The surface covered by the binder lay in the N-terminal half of bL21, a protein of the bacterial large ribosomal subunit, and was made up of strands and their neighboring loops. The binder was a nanobody, whose three variable loops, CDR1, CDR2 and CDR3, are carried on a conserved framework.

Target sequence: MYAVIQNGGKQYRVAPGDVIRVEKLEAAEGQTVDLNPVLMVSDDQGARVGNPVLAGASVTAKVKSHGRADKIKIFKMRRRKHYRKTQGHRQYYTELEITGIK

Starting nanobody: EVQLVESGGGLVQPGGSLRLSCAASGSISDALLLAWYRQAPGKGRELVAGIFTDGFAIYADSVKGRFTISRDNAKNTLYLQMNSLRPEDTAVYYCAFIKLPEEGPGLTHYWGQGTLVTVSS

Modelled complex:
């Protein structure tokens, strides 16, 4: 059994028990969240593919942690007027454990 | 717009084999899923097999072990090898090209005209 979800412009093929990293969510550790939209579900009875989405399908996950992916940056000390334009230079993620597909 | 043309359908005896082809008028390399659907008389259209861009294949439980989906991106062609055919496989088979839209969530589907497969003794 697995599902395909769309989150943050990316698609994830997930099964119960899988752990994935997505762009940071505003949910607390230990909280259960619904992942949407669901694009398809495949189980032992067959597969369903959304047109455009599977509105009746649900994927649930538990928030395991939040983190930041460190990037190696090489700097020289200098003044930059436009350094504030680099929004998102910190790459925050949320780690989710898939708990259910229905 | 992508146009899809199925071929390879026909009449076959139980236990026989057929290979369906689906030729696309454009590139299939950007599909999320290339799929075969079928519709038996009096029934809804159902997914038979699909293949993702990375080659991961999915099958309806009723055809696992008997059918094999494959793709040839250079030829823009999707295939379905059907072995050990049963009368219950009788249906019109449709090729589908499924992709992400340029904007918004969800999927966009392109369908072929269908090809009839009849399995009878």
């Amino acid at each position: 059994m697995y599902a395909v979800i769309q989150n943050g412009g990316k698609q994830y093929r997930v099964a119960p028990g899988d752990v994935i990293r997505v762009e940071k969510l505003e949910a607390a550790e230990g909280q259960t969240v619904d992942l949407n939209p669901v694009l398809m579900v495949s189980d032992d009875q067959g597969a369903r593919v959304g047109n455009p989405v599977l509105a009746g399908a649900s994927v649930t996950a538990k928030v395991k942690s939040h983190g930041r992916a460190d990037k190696i940056k090489i700097f020289k000390m200098r003044r930059r007027k436009h350094y504030r334009k680099t929004q998102g230079h910190r790459q925050y993620y949320t780690e989710l454990e898939i708990t259910g597909i229905k | 717009e992508v146009q899809l043309v199925e071929s390879g359908g026909g009449l076959v005896q139980p236990g026989g084999s057929l290979r369906l082809s689906c030729a696309a008028s454009g590139s299939i390399s950007d599909a999320l899923l290339l799929a075969w659907y079928r519709q038996a008389p009096g029934k809804g259209r159902e997914l038979v097999a699909g293949i993702f861009t990375d080659g991961f294949a999915i099958y309806a439980d009723s055809v696992k072990g008997r059918f094999t989906i494959s793709r040839d991106n250079a030829k823009n062609t999707l295939y379905l090898q059907m072995n050990s055919l049963r009368p219950e496989d009788t249906a019109v088979y449709y090729c589908a090209f499924i992709k992400l839209p340029e904007e918004g969530p969800g999927l966009t589907h392109y369908w072929g005209q269908g090809t009839l497969v009849t399995v009878s003794s």

Every structure and outcome described here came from computational prediction, and none was tested experimentally. Residues are numbered sequentially along each chain, not by an antibody scheme. All mutations were in the binder, and each mutant was built from and compared with the incumbent, the best design up to that point. The first incumbent was the starting nanobody, which could not be placed on the target with confidence.

## Mutant 1: D54W and L100R

Grafting D54W in CDR2 and L100R in CDR3 onto the incumbent loosened its predicted grip on the target. The pair replaced an acid with a bulky aromatic and a hydrophobic side chain with a cation. Neither design had a reliable pose, so contacts could not explain the decline, and the starting nanobody was kept.

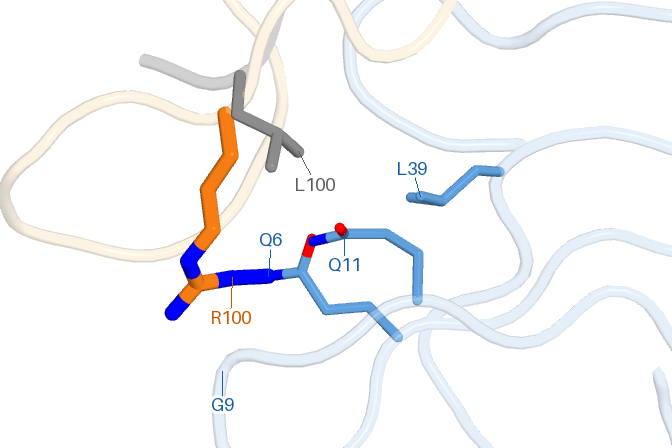
L100R near target residues Q6, G9, Q11 and L39, with the old side chain in gray, the new one in orange and the target's residues in blue. Only one of the repeated predictions is pictured each time, with dashes for its possible hydrogen bonds; a bond that most other predictions lack is treated as absent in the text.

## Mutant 2: I58D

The predicted affinity conferred by I58D, in CDR2, far exceeded that of the incumbent. A well-defined pose emerged, in which D58 hydrogen-bonded to the target's Y2 and S42 and also packed against Y2. A carboxylate can accept hydrogen bonds from both hydroxyl groups, as isoleucine cannot, and this probably helped to fix the binder's position. The mutant became the incumbent.

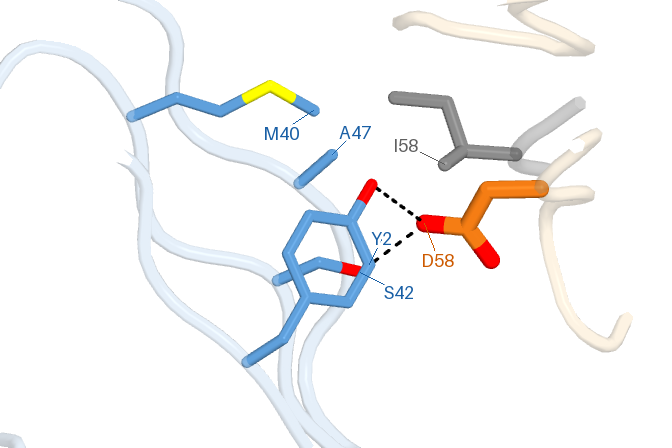
I58D with the target's Y2, M40, S42 and A47.

## Mutant 3: I98D and P105D

Relative to the incumbent, I98D and P105D, both in CDR3, made the nanobody a far poorer predicted binder. I98 had packed against the target's V49, which D98 only grazed, and the binder's H109 lost its hold on that valine too. D105 sat more closely against the target's Q6 and P37 than proline had. A charge beside V49 or the loss of proline's rigidity may have been costly, and the pair was discarded.

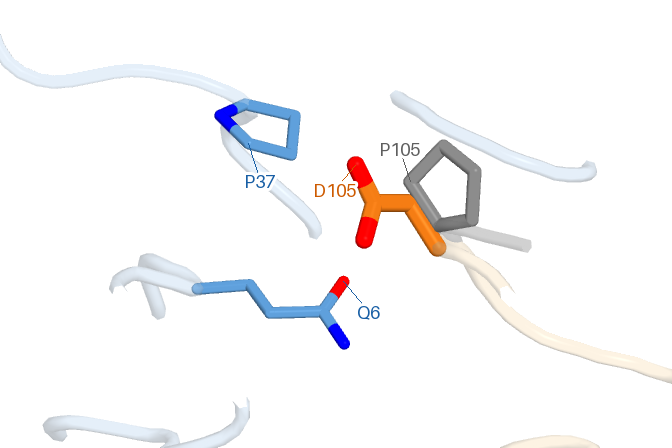
P105D beside target residues Q6 and P37.

## Mutant 4: G106A

On the matter of G106A, in CDR3, predicted binding suffered. The glycine backbone had formed a hydrogen bond with the target's Q6, whereas alanine lacked this bond and merely brushed the target's P52. New packing by the binder's L100 and L107, on target L39 and G50 respectively, did not compensate. The loop probably needed glycine's small size or backbone freedom to reach Q6, and G106 was retained.

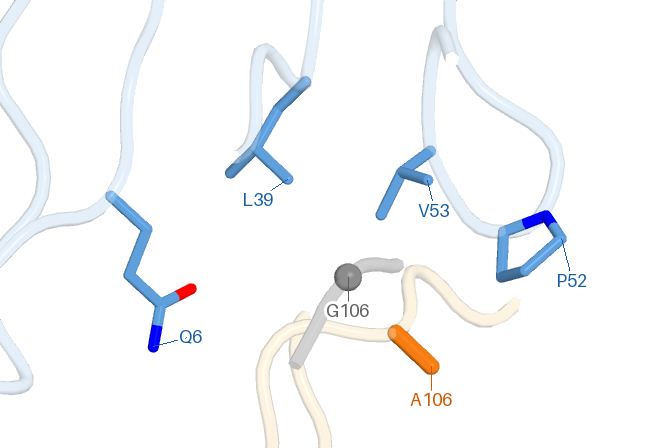
G106A among the target's Q6, L39, P52 and V53.

## Mutant 5: D58I and L107S

Introducing D58I in CDR2 and L107S in CDR3 greatly loosened the incumbent's modelled grip, and no dependable pose remained. The reversion removed the side chain that bonded to the target's Y2 and S42. L107 had packed on target L39 and formed a backbone-to-backbone hydrogen bond with target P52, and serine offered little for such packing. The reversion alone might have accounted for the result, and neither mutation was kept.

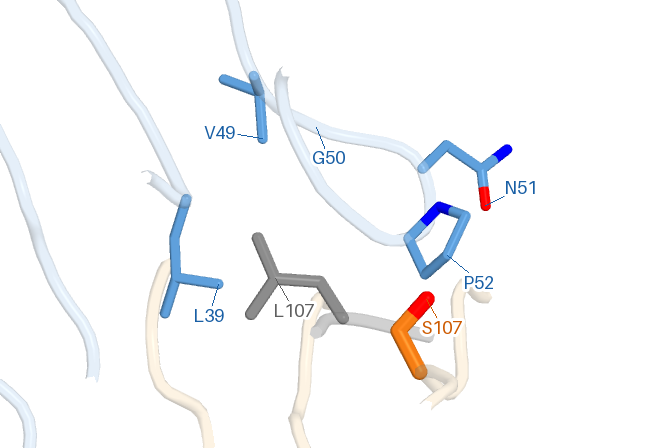
L107S laid onto the earlier design's pose, with target residues L39, V49, G50, N51 and P52.

## Mutant 6: L33Y and L107H

The affinity predicted for L33Y in CDR1 with L107H in CDR3 trailed far behind that of the incumbent. The two leucines had rested on the target's M40 and L39 respectively, but the mutant could not be placed reliably. Rigid rings bearing polar groups may have fitted these greasy patches poorly, although their separate effects were unknown. Both leucines stayed.

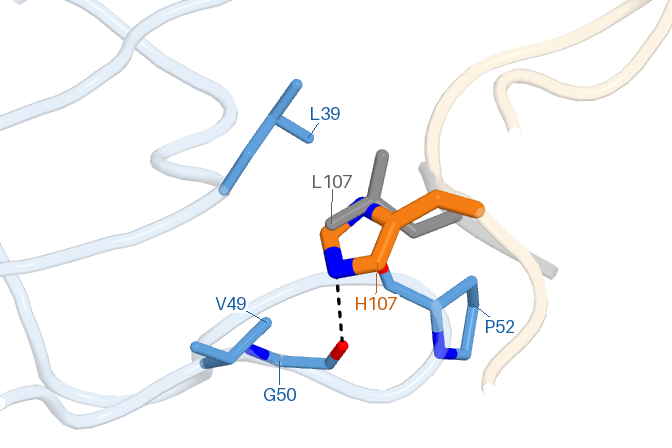
L107H near the target's L39, V49, G50 and P52.

## Mutant 7: D58S and L107M

Compared with the incumbent, D58S and L107M gave a much poorer predicted binder, again without a trustworthy pose. Serine can form hydrogen bonds, but is shorter than aspartate and may have been unable to span the target's Y2 and S42. Methionine preserved the hydrophobic character that faced target L39, though not leucine's branched shape. Either change could have been responsible, and the incumbent stood.

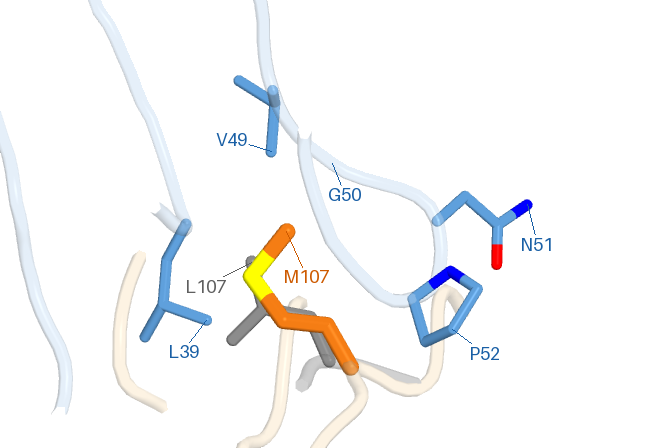
L107M superimposed on the earlier design's pose, beside target residues L39, V49, G50, N51 and P52.

## Mutant 8: F52Q and L107E

With F52Q in CDR2 and L107E in CDR3, predicted binding suffered severely and the pose became uncertain. The binder's F52 had lain against the target's Y2, V4, R13 and M40, while L107 covered target L39. An amide and an acid were probably poor substitutes at these largely nonpolar contacts, since burying polar groups without partners is costly. The pair was rejected.

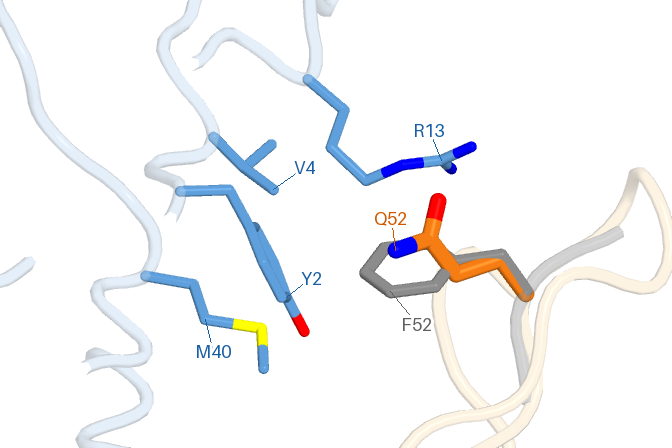
F52Q placed on the earlier design's pose, with the target's Y2, V4, R13 and M40.

## Mutant 9: F52L

Grafting F52L alone onto the incumbent sharply weakened its predicted grip. Leucine still packed on the target's Y2, V4 and R13 but no longer on M40. The binder's G106 also lost its bond to target Q6, and H109 left target V49, which L33 now contacted. Hydrophobicity alone therefore seemed insufficient: the broad aromatic ring apparently filled the site and helped keep CDR3 seated. F52 was retained.

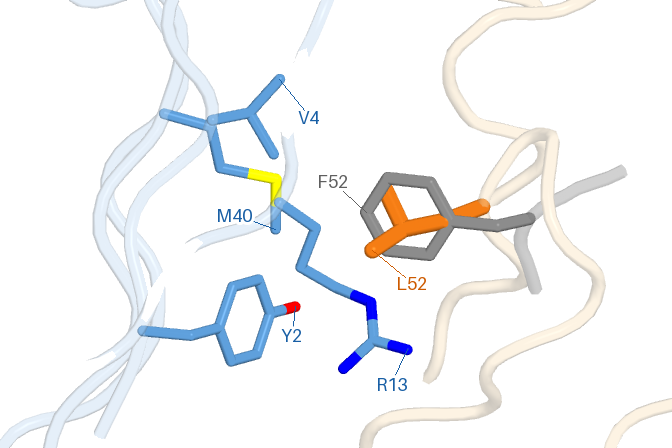
F52L against target residues Y2, V4, R13 and M40.

## Mutant 10: L32F and L100I

The computed affinity conferred by L32F in CDR1 and L100I in CDR3 exceeded that of the incumbent. L32 had scarcely reached the target's L39, whereas F32 packed on both L39 and V4. Position 100 lay against target Q11 before and after. The larger ring's coverage of hydrophobic surface was a plausible explanation, although it was not tested alone. Both mutations were carried forward.

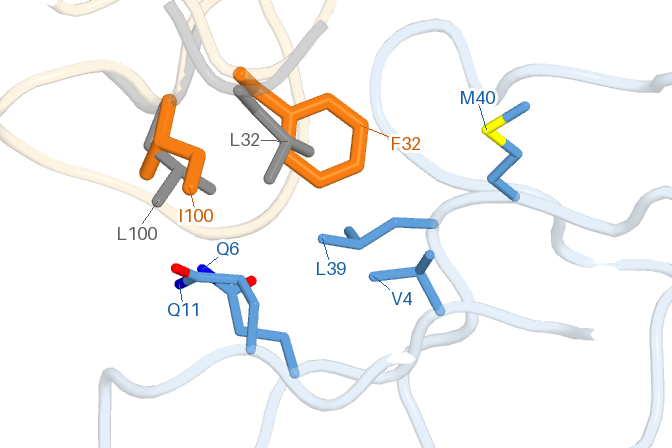
L32F and L100I with the target's V4, Q6, Q11, L39 and M40.

## Mutant 11: D58I and I100L

Relative to the new incumbent, the reversions D58I and I100L made a far poorer predicted binder. I58 formed no hydrogen bonds to the target and only skimmed its Y2, M40 and A47. Packing on target M40 passed from the binder's L33 to F32, while L100 still met target Q11. The contacts pointed to the lost aspartate as the likelier cause, and the incumbent was unchanged.

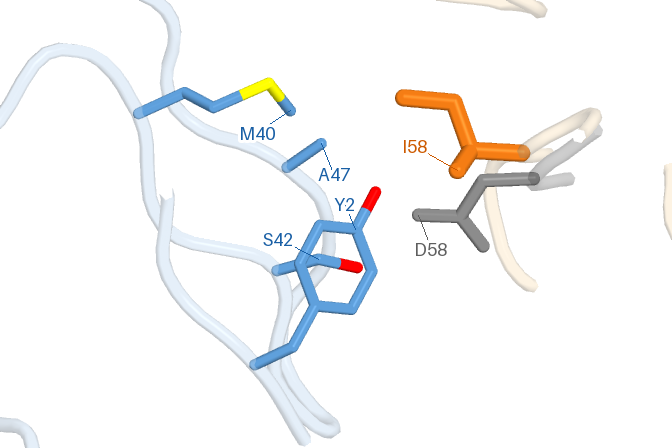
D58I near target residues Y2, M40, S42 and A47.

## Mutant 12: I100L and H109F

As for I100L with H109F, both in CDR3, predicted binding was essentially unaffected. H109 had hydrogen-bonded to the backbone of target G50 and packed on N51. Phenylalanine gave up that bond but packed on both V49 and N51. Position 100 stayed on target Q11, while the framework residue L47 lost contact with target A47. Gains and losses may have cancelled, and the mutant was not adopted.

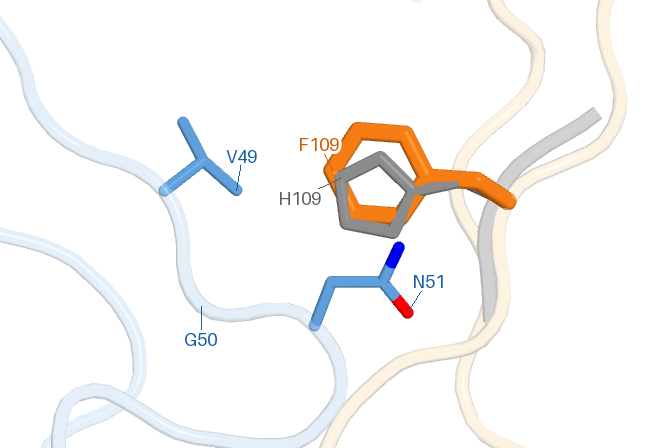
H109F beside the target's V49, G50 and N51.

## Mutant 13: F56L and D58W

Placing F56L and D58W in the incumbent's CDR2 greatly loosened its predicted grip. L56 kept phenylalanine's contact with the target's R13 but lost Y2. W58 hydrogen-bonded to target S42 and packed on G46 and A47, yet it too abandoned Y2. The binder's L33 and L47 also came away from target M40 and A47. Leaving Y2 poorly engaged probably contributed, and both mutations were dropped.

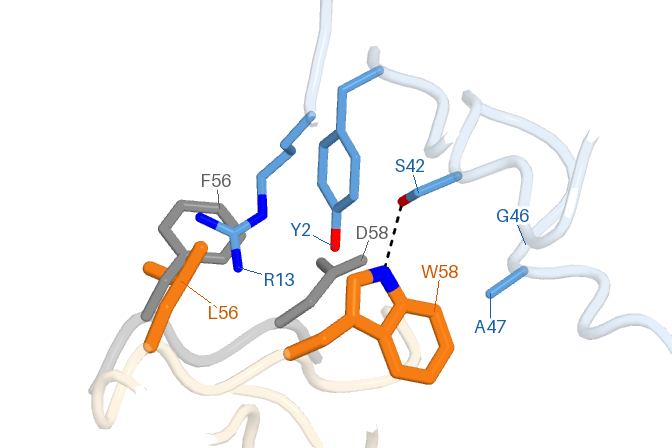
F56L and D58W with target residues Y2, R13, S42, G46 and A47.

## Mutant 14: L33N

The modelled affinity conferred by L33N, in CDR1, fell far below that of the incumbent. Leucine had packed on the target's M40, and with asparagine no convincing pose was found. The two side chains are broadly similar in size, which suggested that a polar amide was unwelcome against the methionine. L33 was kept.

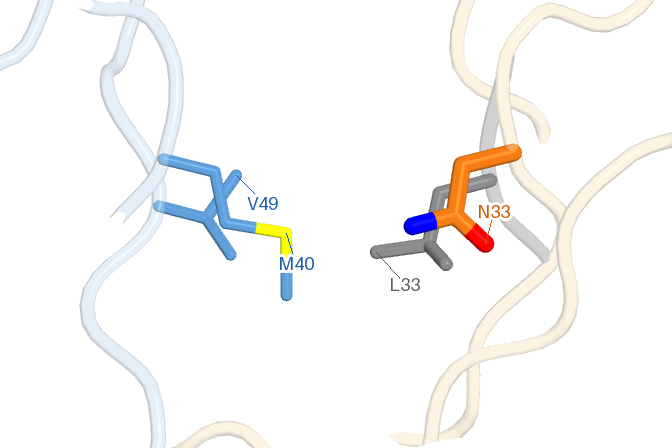
L33N near the target's M40 and V49.

## Mutant 15: P101R and H109F

Measured against the incumbent's predictions, P101R and H109F, both in CDR3, made the nanobody a better binder. P101 had made no lasting contact, whereas R101 packed on the target's P52, as arginine's long aliphatic stem can. F109 again traded the bond to target G50 for packing on V49, while keeping N51. Since H109F had brought no gain alongside I100L, the arginine plausibly contributed, but it was never isolated. This mutant became the incumbent.

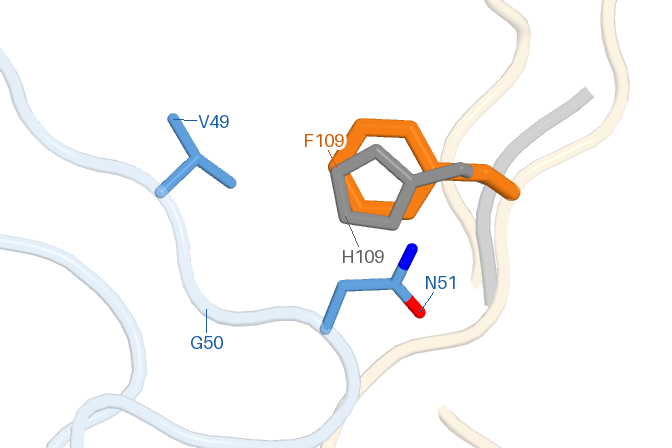
H109F with target residues V49, G50 and N51.

## Mutant 16: L33A

In the case of L33A, predicted binding suffered. Alanine made no persistent contact where leucine had met the target's M40, and new packing of the binder's F32 on target Q11 did not make up the loss. The decline was milder than with asparagine, though on a different incumbent, suggesting that a gap here was less disruptive than a polar group. The leucine remained.

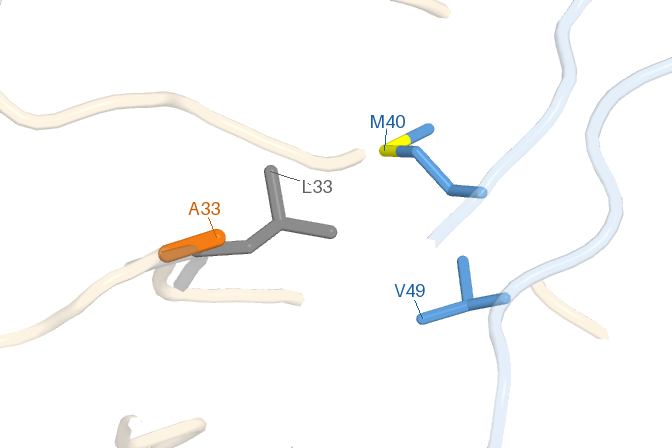
L33A beside target residues M40 and V49.

## Mutant 17: I100L and T108E

Grafting I100L and T108E onto the incumbent's CDR3 left its predicted grip about the same. Leucine packed on the target's Q11 as isoleucine had. T108 had no stable contact, and E108 only brushed target N51, so its charge probably remained in solvent. The binder's I98 gained packing on target V49 without evident benefit, and the incumbent was retained.

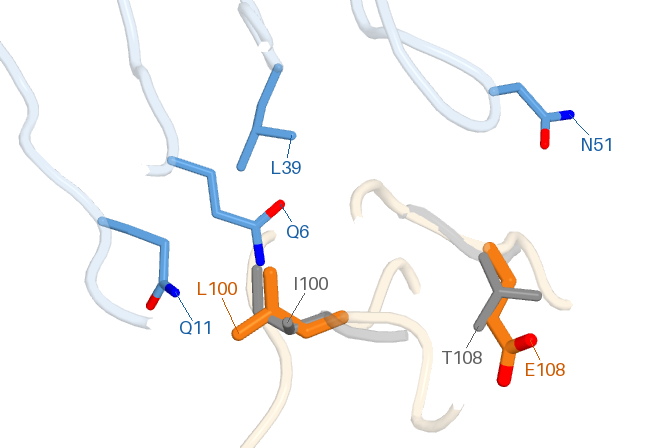
I100L and T108E with the target's Q6, Q11, L39 and N51.

## The resulting design and its target

The best design overall was mutant 15, which carried L32F, I58D, L100I, P101R and H109F. It had a confidently modelled interface and was predicted to bind far better than the starting nanobody.

Final sequence: EVQLVESGGGLVQPGGSLRLSCAASGSISDAFLLAWYRQAPGKGRELVAGIFTDGFADYADSVKGRFTISRDNAKNTLYLQMNSLRPEDTAVYYCAFIKIREEGPGLTFYWGQGTLVTVSS

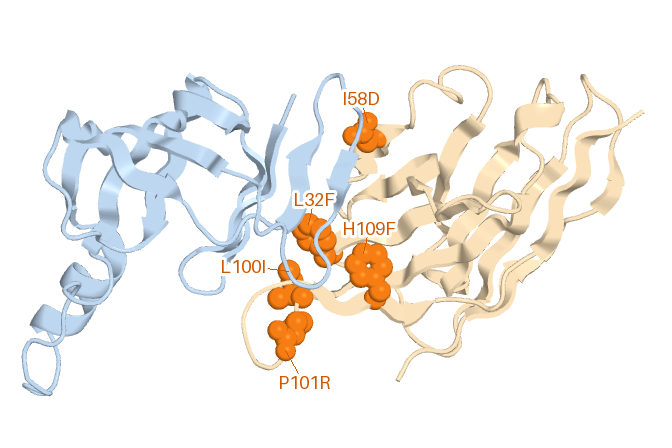
The whole final complex, with the target in pale blue, the binder in pale orange and the side chains that differ from the start as orange spheres.

The predictions favored a hydrophobic center held in place by well-positioned polar contacts. In CDR2 they favored aspartate at 58, bonded to the target's Y2 and S42, and phenylalanine at 52, spanning target Y2, V4, R13 and M40. Beside these, F56 packed on target Y2 and R13, and D54 formed a salt bridge with R13, though neither was varied alone. In CDR1, the favored residues were leucine at 33 against target M40 and, less certainly, phenylalanine at 32 over target V4 and L39. The framework's L47 added packing on target A47.

In CDR3, the predictions favored glycine at 106 for its backbone bond to target Q6. Leucine at 107, on target L39 and backbone-bonded to P52, was the safest choice, although every replacement came with another mutation. R101 and F109 were favored as a pair against the target's V49, N51 and P52. Position 100 appeared to accept leucine or isoleucine against target Q11, and position 108 seemed tolerant.

The changes to avoid, on these predictions, were giving up the aspartate at 58, shrinking the side chains at 33 or 52, adding a side chain at 106, and placing polar or charged groups against the hydrophobic patch formed by the target's V4, L39, M40 and V49.